# Side-chain swaps in a minibinder against a DUF3168 domain-containing protein

The target was a DUF3168 domain-containing protein.

Target sequence: MQAAEKIYSLLSDLVDGRVYPLYVPETSETADSYIVYQIIHTEPDNTLDGVTGHEWVRAQIDIYHDNYDDMLALASRVVGRLDSITPSNYLGVQHHYDSGQYRAIIEYEFWQTYF

Starting binder: NSARERRKRFMRRLLEELEEALREIERLFEENEGKLSEKELRLARVVYEFMRKGIEEFRRFVEESDDVSEAFLRYQNIMAHYFFLRAKLQ

Predicted complex (target, then binder):
């Protein structure tokens, strides 16, 4: 299972399926919370003879909520779900507030086999 | 058989997988669009255009580059649209 599929499937029920790759489409409904994610880096495990199909994948997971405490709770649940991917590393979190919306920016990395 | 040629062959295989994934999404639209609300359908169509445009850009990238790391990055983010669409259209 690829990283993007894992991220979507692990997180979707936390926000009633409001997990969006890269962008929130203009047609999406307003909601109290949603998640946006992006693969921001891949480090393939290449050999002298070519691509092995193994890679480190780094993802950025953005969590949006209109309430600060609920944003923190959702971020904690997201980290807990992503931690089930092995091997993986939680790289950190940043918090922001802009225009009535609280945002947590989580970076996570996973080892995955592409084939 | 150079290392560059092997990298290009792998990247072309990634492109073939993306094109097959897009065809699957098109079939799911034909089979299931009547089950979706107008709002859900508009959302799915926007994401479909993101996927289609991404594949077109990836095709050009494969012709001009042999950067496997960048290819994997692009491939993964296009596949993210595929998984979103597959979930919404089933």
């Amino acid at each position: 299972m690829q990283a993007a599929e894992k991220i979507y499937s692990l997180l979707s029920d936390l926000v009633d399926g409001r997990v969006y790759p890269l962008y929130v489409p203009e047609t999406s409904e307003t909601a109290d919370s949603y998640i946006v994610y992006q693969i921001i880096h891949t480090e393939p495990d290449n050999t002298l003879d070519g691509v092995t199909g193994h890679e480190w994948v780094r993802a950025q997971i953005d969590i949006y909520h209109d309430n600060y405490d609920d944003m923190l709770a959702l971020a904690s649940r997201v980290v807990g779900r992503l931690d089930s991917i092995t091997p993986s590393n939680y790289l950190g979190v940043q918090h922001h507030y802009d225009s009535g919306q609280y945002r947590a920016i989580i970076e996570y990395e996973f080892w995955q086999t592409y084939f | 058989n150079s290392a560059r040629e092997r990298r290009k062959r792998f990247m072309r295989r990634l492109l073939e997988e993306l094109e097959e994934a897009l065809r699957e999404i098109e079939r799911l639209f034909e089979e299931n669009e009547g089950k979706l609300s107008e709002k859900e359908l508009r959302l799915a169509r926007v994401v479909y255009e993101f996927m289609r445009k991404g594949i077109e850009e990836f095709r050009r990238f494969v012709e001009e580059s042999d950067d496997v790391s960048e290819a994997f990055l692009r491939y993964q983010n296009i596949m993210a649209h595929y998984f979103f669409l597959r979930a919404k259209l089933q």

Every structure and outcome described here came from a model's prediction, not from an experiment.

## Helices 2 and 3 along the target's Pro21–Pro25 stretch

The first candidate, K39Y+L73W+A80Y, was predicted to bind much less strongly than the starting design. Lys39 on binder helix 2 had formed a salt bridge with target Glu29. On helix 3, Leu73 had rested on the target's Ile39–His41 strand, and Ala80 on target Pro21 and Tyr37. No reliable bound structure emerged, so crowding by the new rings was only a plausible guess.

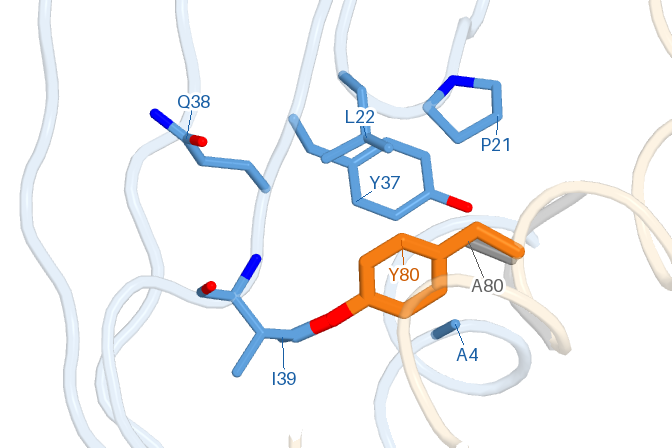
A80Y near target Pro21, Leu22 and Tyr37, with the old side chain gray, the new one orange and target residues blue. These views use one predicted model apiece and draw its polar contacts as dashes; the description keeps to bonds found in a majority of the models.

Adding L14D+R42W+V46H to the starting binder was expected to make binding weaker. Leu14 on helix 1 had leaned on target Tyr114, while on helix 2 Val46 met target Pro25 and Arg42 grazed target Thr27. Again the model could not place the binder with confidence. Polar groups at two hydrophobic contacts were possible culprits.

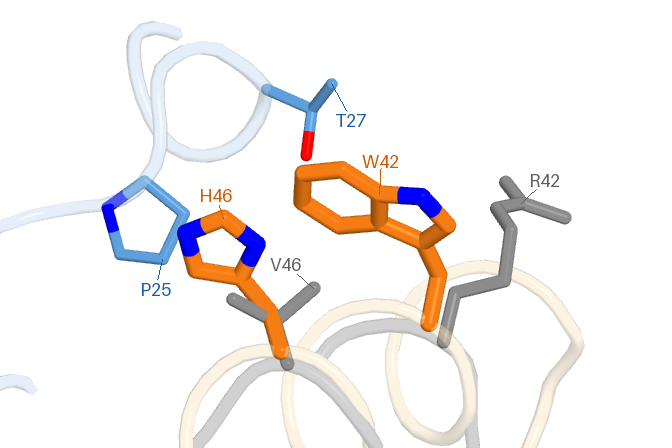
R42W and V46H near target Pro25 and Thr27.

H81V rendered the binder far more potent at binding the target in the prediction, and became the running best. His81 on helix 3 had lain against target Pro21 and Leu22, whereas valine touched only the proline. Binder Phe50 now reached target Leu22 and binder Arg13 met target Phe115, though a few other contacts disappeared. A compact, nonpolar side chain probably fitted this greasy patch better than a polar ring.

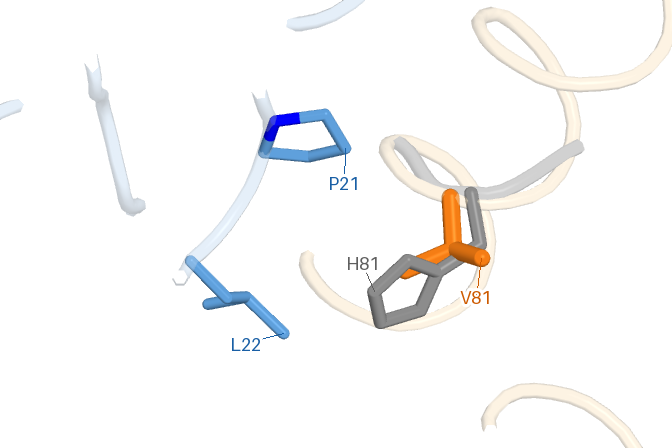
H81V beside target Pro21 and Leu22.

Following V46R, the complex showed impaired predicted binding relative to the running best. Val46 had only skimmed target Tyr23, Pro25 and Thr27, and arginine formed a salt bridge with target Glu26. An exposed ion pair often earns little, because water already satisfies both charges, but the contacts did not explain the loss. Valine stayed.

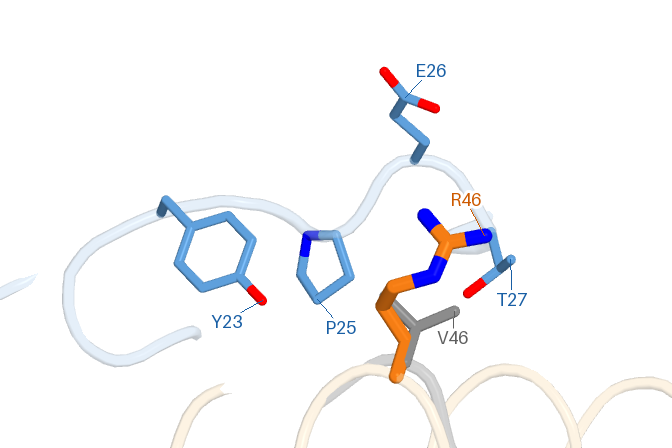
V46R near target Tyr23, Pro25, Glu26 and Thr27.

L43N+Q76H+V81M yielded a binder modelled to grip the target less firmly than the running best. Asn43 still met target Pro25. On helix 3, His76 kept glutamine's hydrogen bond to target Glu55 but lost the one to target Gln112. Met81 reached target Leu22 while binder Phe50 lost it, hinting that the longer side chain displaced its neighbour.

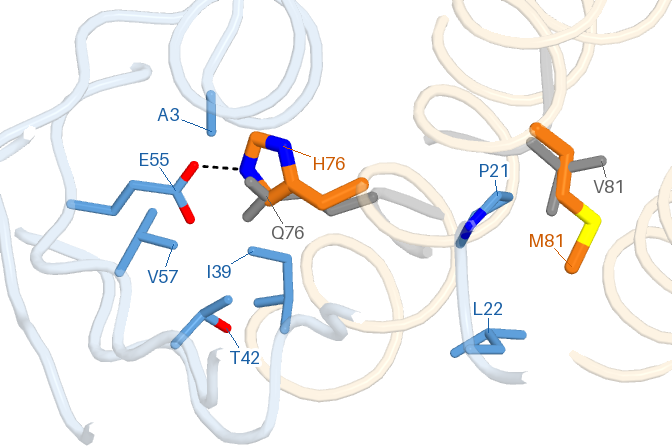
Q76H and V81M with target Pro21, Leu22, Ile39 and Glu55.

## Helix 3 facing the target's Glu5, Glu55 and Tyr114

The V47S+S69N+F83W candidate was computed to bind far less strongly than the running best. Serine gave up most of Val47's contact with target Pro25, while Asn69 settled against target Pro44. Phe83 had covered target Gln2, Ala4 and Glu5, but tryptophan kept only Glu5, and binder Arg86 lost its salt bridge to that residue. The larger ring may have fitted poorly, though it was not tested alone.

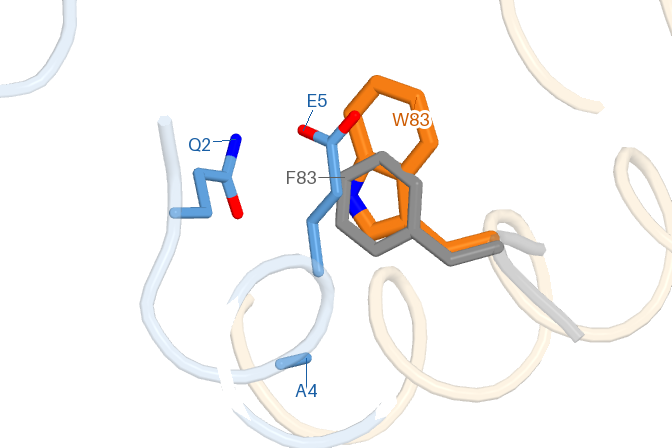
F83W beside target Gln2, Ala4 and Glu5.

Adding R9E+E17L+F72S was predicted to make binding essentially no different, so the running best stood. On binder helix 1, position 9 made no lasting contact and position 17 merely brushed target Phe115, before and after. Ser72 replaced phenylalanine's packing on target Glu55 and Tyr114 with hydrogen bonds to both, which suggested that the ring was dispensable.

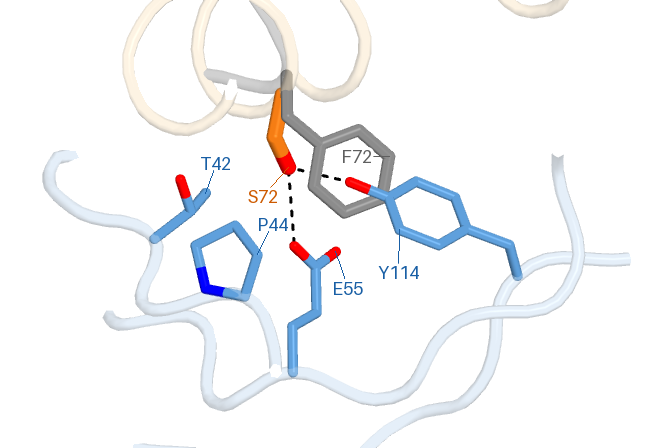
F72S with target Thr42, Pro44, Glu55 and Tyr114.

V47Y+F72G+F83Y rendered the binder more potent in the model, and all three swaps were carried forward. Val47 on helix 2 had touched only target Pro25. Tyrosine also lay against target Pro21 and Tyr23 and hydrogen-bonded to their backbone, a good match for a ring tipped with a hydroxyl. Gly72 left little contact at its site, and Tyr83 retained target Ala4 and Glu5. Tyr47 offered the most visible explanation, but its share was not isolated.

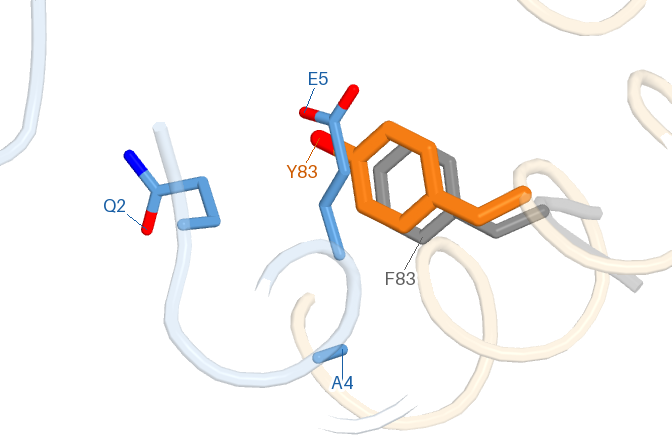
F83Y near target Gln2, Ala4 and Glu5.

Following R13I+G72Y+N77T, predicted binding was severely impaired. Ile13 lost arginine's contact with target Phe115, and binder Phe10, Leu14 and Glu17 came off that ring too. Tyr72 gained packing on target Thr42, Glu55 and Tyr114. Thr77 kept target Leu22 but lacked asparagine's hydrogen bond to the backbone of target Ile39. The added bulk at 72 apparently could not offset the losses, and may have contributed to them.

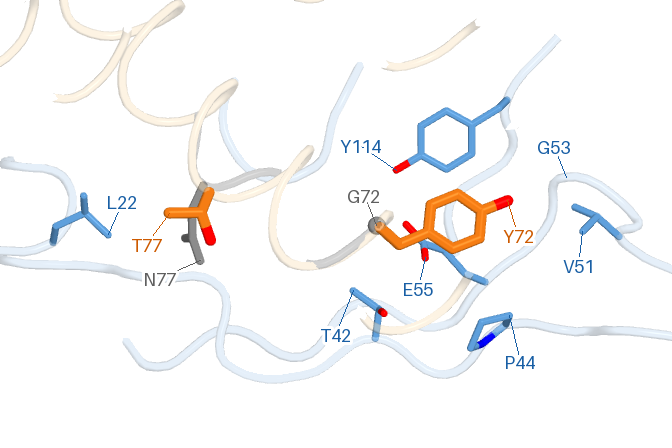
G72Y and N77T with target Leu22, Thr42, Glu55 and Tyr114.

## The middle and far end of helix 3

L14N+N77Q+Y83M yielded a binder expected to grip much less firmly than the running best. Polar Asn14 abandoned target Tyr114 and Phe115, and Met83 kept target Glu5 but not Ala4. Gln77 preserved the backbone hydrogen bond to target Ile39 while losing the packing against it. Keeping that bond was therefore not enough, and the thinner hydrophobic contact seemed a likely cause.

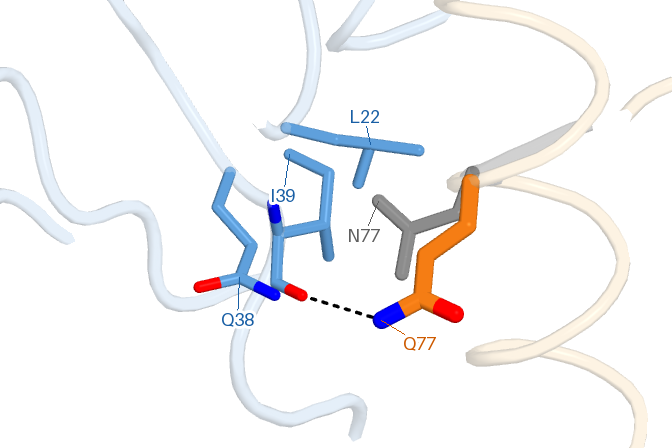
N77Q beside target Leu22, Gln38 and Ile39.

The V68I+V81I+F84N candidate was also predicted to bind far less strongly than the running best. Ile68 held target Pro44 but traded Val51 for Gly50, and Ile81 touched the same target residues as valine. Phe84 had nestled among target Tyr8, Tyr20 and Pro21. Asparagine lost both tyrosines and gained a hydrogen bond to the backbone of target Val19, probably a poor exchange for aromatic packing.

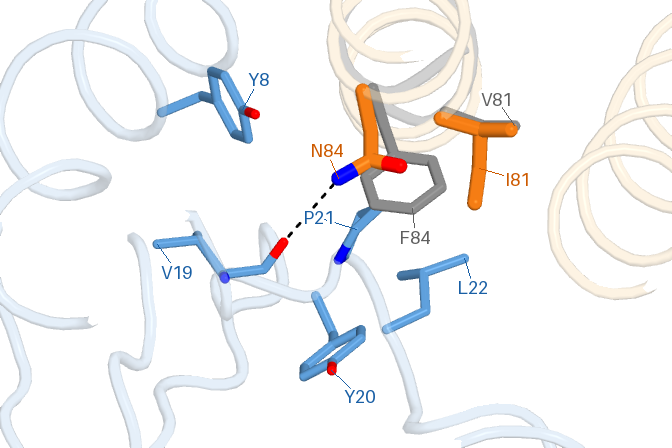
F84N and V81I with target Tyr8, Val19, Tyr20, Pro21 and Leu22.

Adding Q76R+A80M+A87E was expected to make binding weaker. Arg76 formed a salt bridge with target Glu55, Met80 spread from target Tyr37 onto Ala4, Pro21, Leu22 and Gln38, and Glu87 stayed against target Tyr8. The richer contacts did not explain the outcome. Since binder Phe84 lost target Tyr20, the longer side chains may have nudged helix 3 out of place.

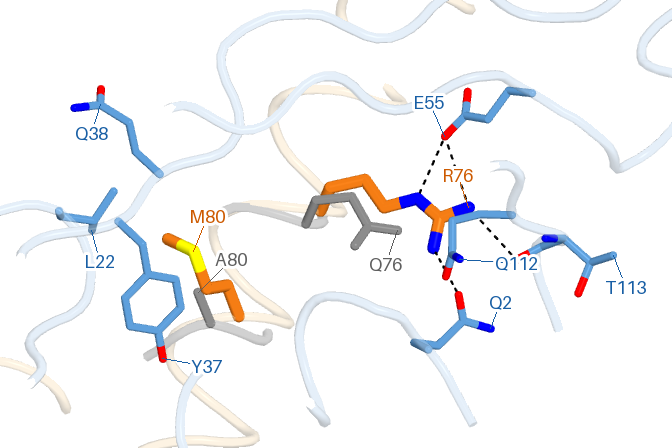
Q76R and A80M near target Gln2, Tyr37, Gln38, Glu55 and Gln112.

K39N+A80W+K88W rendered the binder much less potent in the prediction. Both lysines lost hydrogen bonds to the target backbone, Lys39 at Thr27 and Lys88 at Gly17. Trp80 reached in among target Ala4, Ile7, Tyr37, Ile39 and Ala59, while binder Leu73 came off target Ile40. Bulk at 80 again accompanied a setback, although the lysine swaps could equally have been responsible.

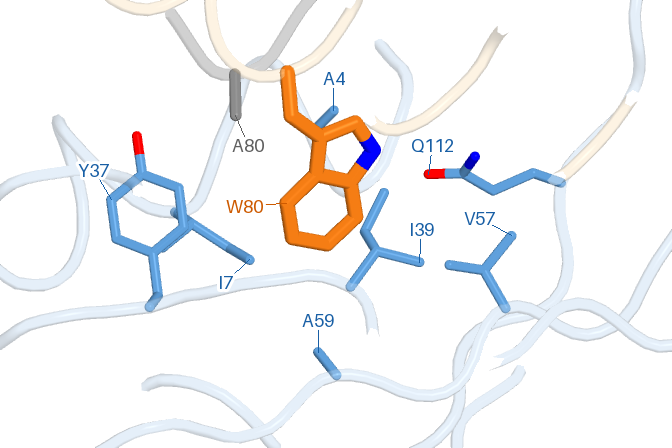
A80W among target Ala4, Ile7, Tyr37, Ile39 and Ala59.

## The target's Ile39–Thr42 strand and C-terminal tail

Following A3I+L43M+L73M, the complex showed practically unchanged predicted binding, and the swaps were not kept. Binder position 3 remained at the fringe, and Met43 met target Pro25 as leucine had. Met73 held target Ile39 and Ile40 but not His41. Flexible methionine appeared to be a fair substitute for leucine at both sites.

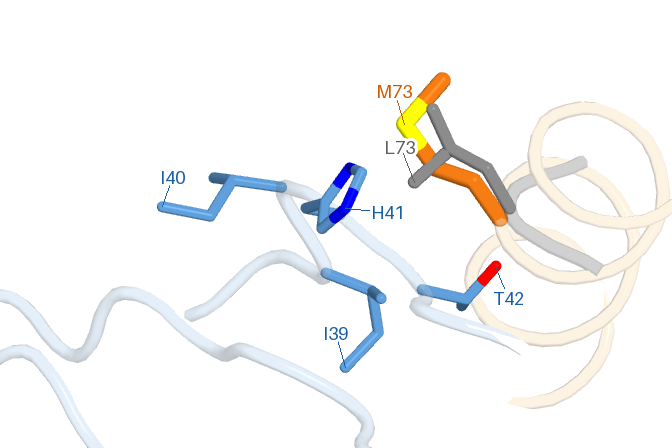
L73M against target Ile39, Ile40, His41 and Thr42.

L14F yielded a binder computed to grip about as firmly as the running best. Phenylalanine lay against target Tyr114 and Phe115 just as leucine had, so this site seemed to accept either an aliphatic or an aromatic group. Leucine was retained.

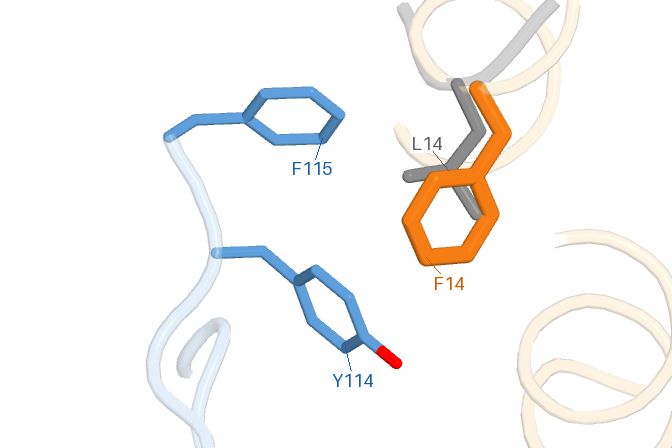
L14F beside target Tyr114 and Phe115.

The L73F candidate was predicted to bind less strongly than the running best. The ring kept target Ile39 and Ile40 and lost His41, while the binder backbone here gained a hydrogen bond to target Thr42. Methionine had also lost His41 without an apparent penalty, so the rigid ring's fit against the strand was the likelier problem.

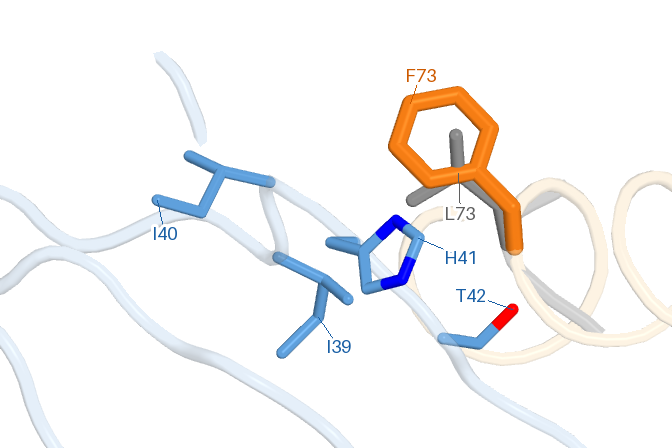
L73F along target Ile39, Ile40, His41 and Thr42.

Adding L14M+S69A+Q76E was expected to make binding tighter, and this candidate became the running best. Met14 kept target Tyr114 and Phe115. Ala69 shed serine's side-chain hydrogen bonds to target Thr42 but retained the backbone one, along with packing on target Pro44. Glu76 kept target Ile39 and a hydrogen bond to Gln112, added Val57, and lost the bonds to Gln2 and Tyr114. It also sat near the like charge of target Glu55, so the gain was hard to read from the contacts. Alanine's preference for helices may have helped.

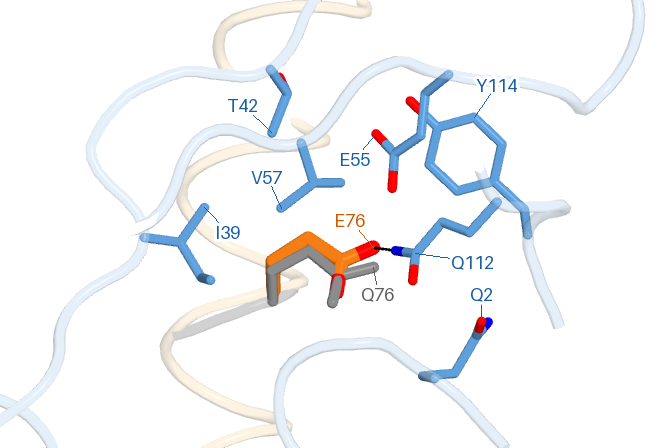
Q76E with target Gln2, Ile39, Glu55, Val57, Gln112 and Tyr114.

F61V rendered the binder neither more nor less potent in the model and was not adopted. Neither side chain at this helix 2 position made lasting contact with the target, which fitted the flat result.

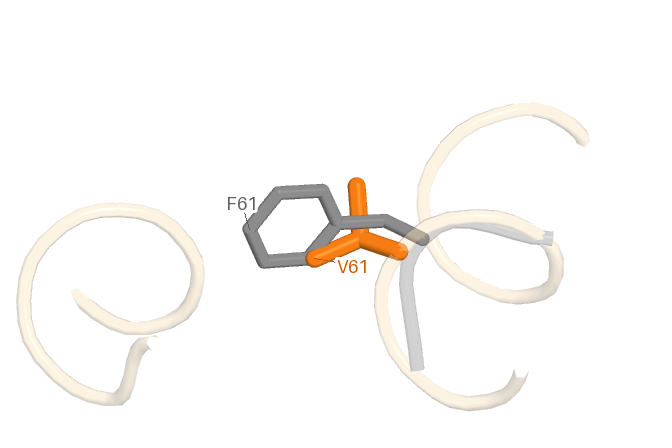
F61V, with no target residue near enough to be drawn.

Following Y47V+G72L+L73V, the complex showed impaired predicted binding. Val47 fell back to target Pro25, losing tyrosine's backbone hydrogen bonds and packing at target Pro21 and Tyr23. Leu72 gained contact with target Thr42, Pro44 and Tyr114, but the shorter Val73 no longer reached target Ile39 or Ile40. The result was consistent with Tyr47 and Leu73 both mattering, without separating them.

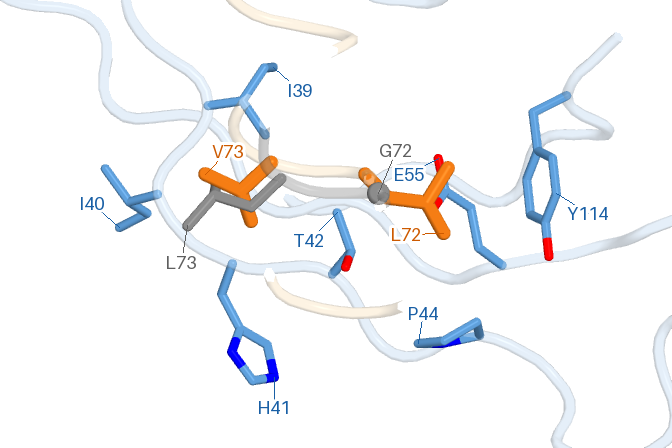
L73V and G72L with target Ile39–Thr42, Pro44 and Tyr114.

## The whole interface

The best design overall carried L14M+V47Y+S69A+F72G+Q76E+H81V+F83Y. It was predicted to bind far better than the start, with a confidently modelled interface.

Final binder: NSARERRKRFMRRMLEELEEALREIERLFEENEGKLSEKELRLARVYYEFMRKGIEEFRRFVEESDDVAEAGLRYENIMAVYYFLRAKLQ

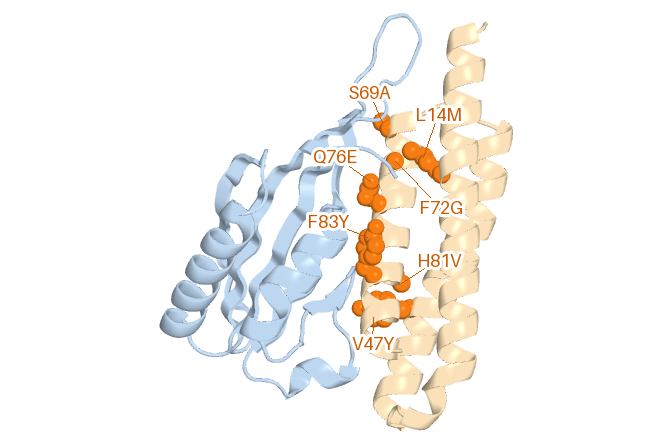
The final complex, with the target pale blue, the binder pale orange and side chains that differ from the start as orange spheres.

The predictions favored a closely fitting helix 3 at the centre of the interface. The firmest evidence came from single swaps: valine clearly outdid histidine at binder position 81, against target Pro21 and Leu22, and leucine outdid phenylalanine at 73, on the target's Ile39–Thr42 strand. Combined swaps pointed to asparagine at 77, both packing on target Ile39 and bonding to its backbone, phenylalanine at 84 among target Tyr8, Tyr20 and Pro21, and phenylalanine or tyrosine at 83 over target Ala4 and Glu5. Small residues at 69, 72 and 80 and glutamate at 76 belonged to the best combination, though none was tested alone.

On the flanks, the predictions favored tyrosine at binder position 47, within reach of the target's Pro21 and Tyr23 backbone, and leucine, methionine or phenylalanine at 14, against target Tyr114 and Phe115. They disfavored arginine at 46, as well as candidates with polar residues at 14 or 84 or bulky ones at 80. Extra contacts and new salt bridges were unreliable guides, and the model seemed to reward side chains that matched the local surface and left their neighbours' packing intact.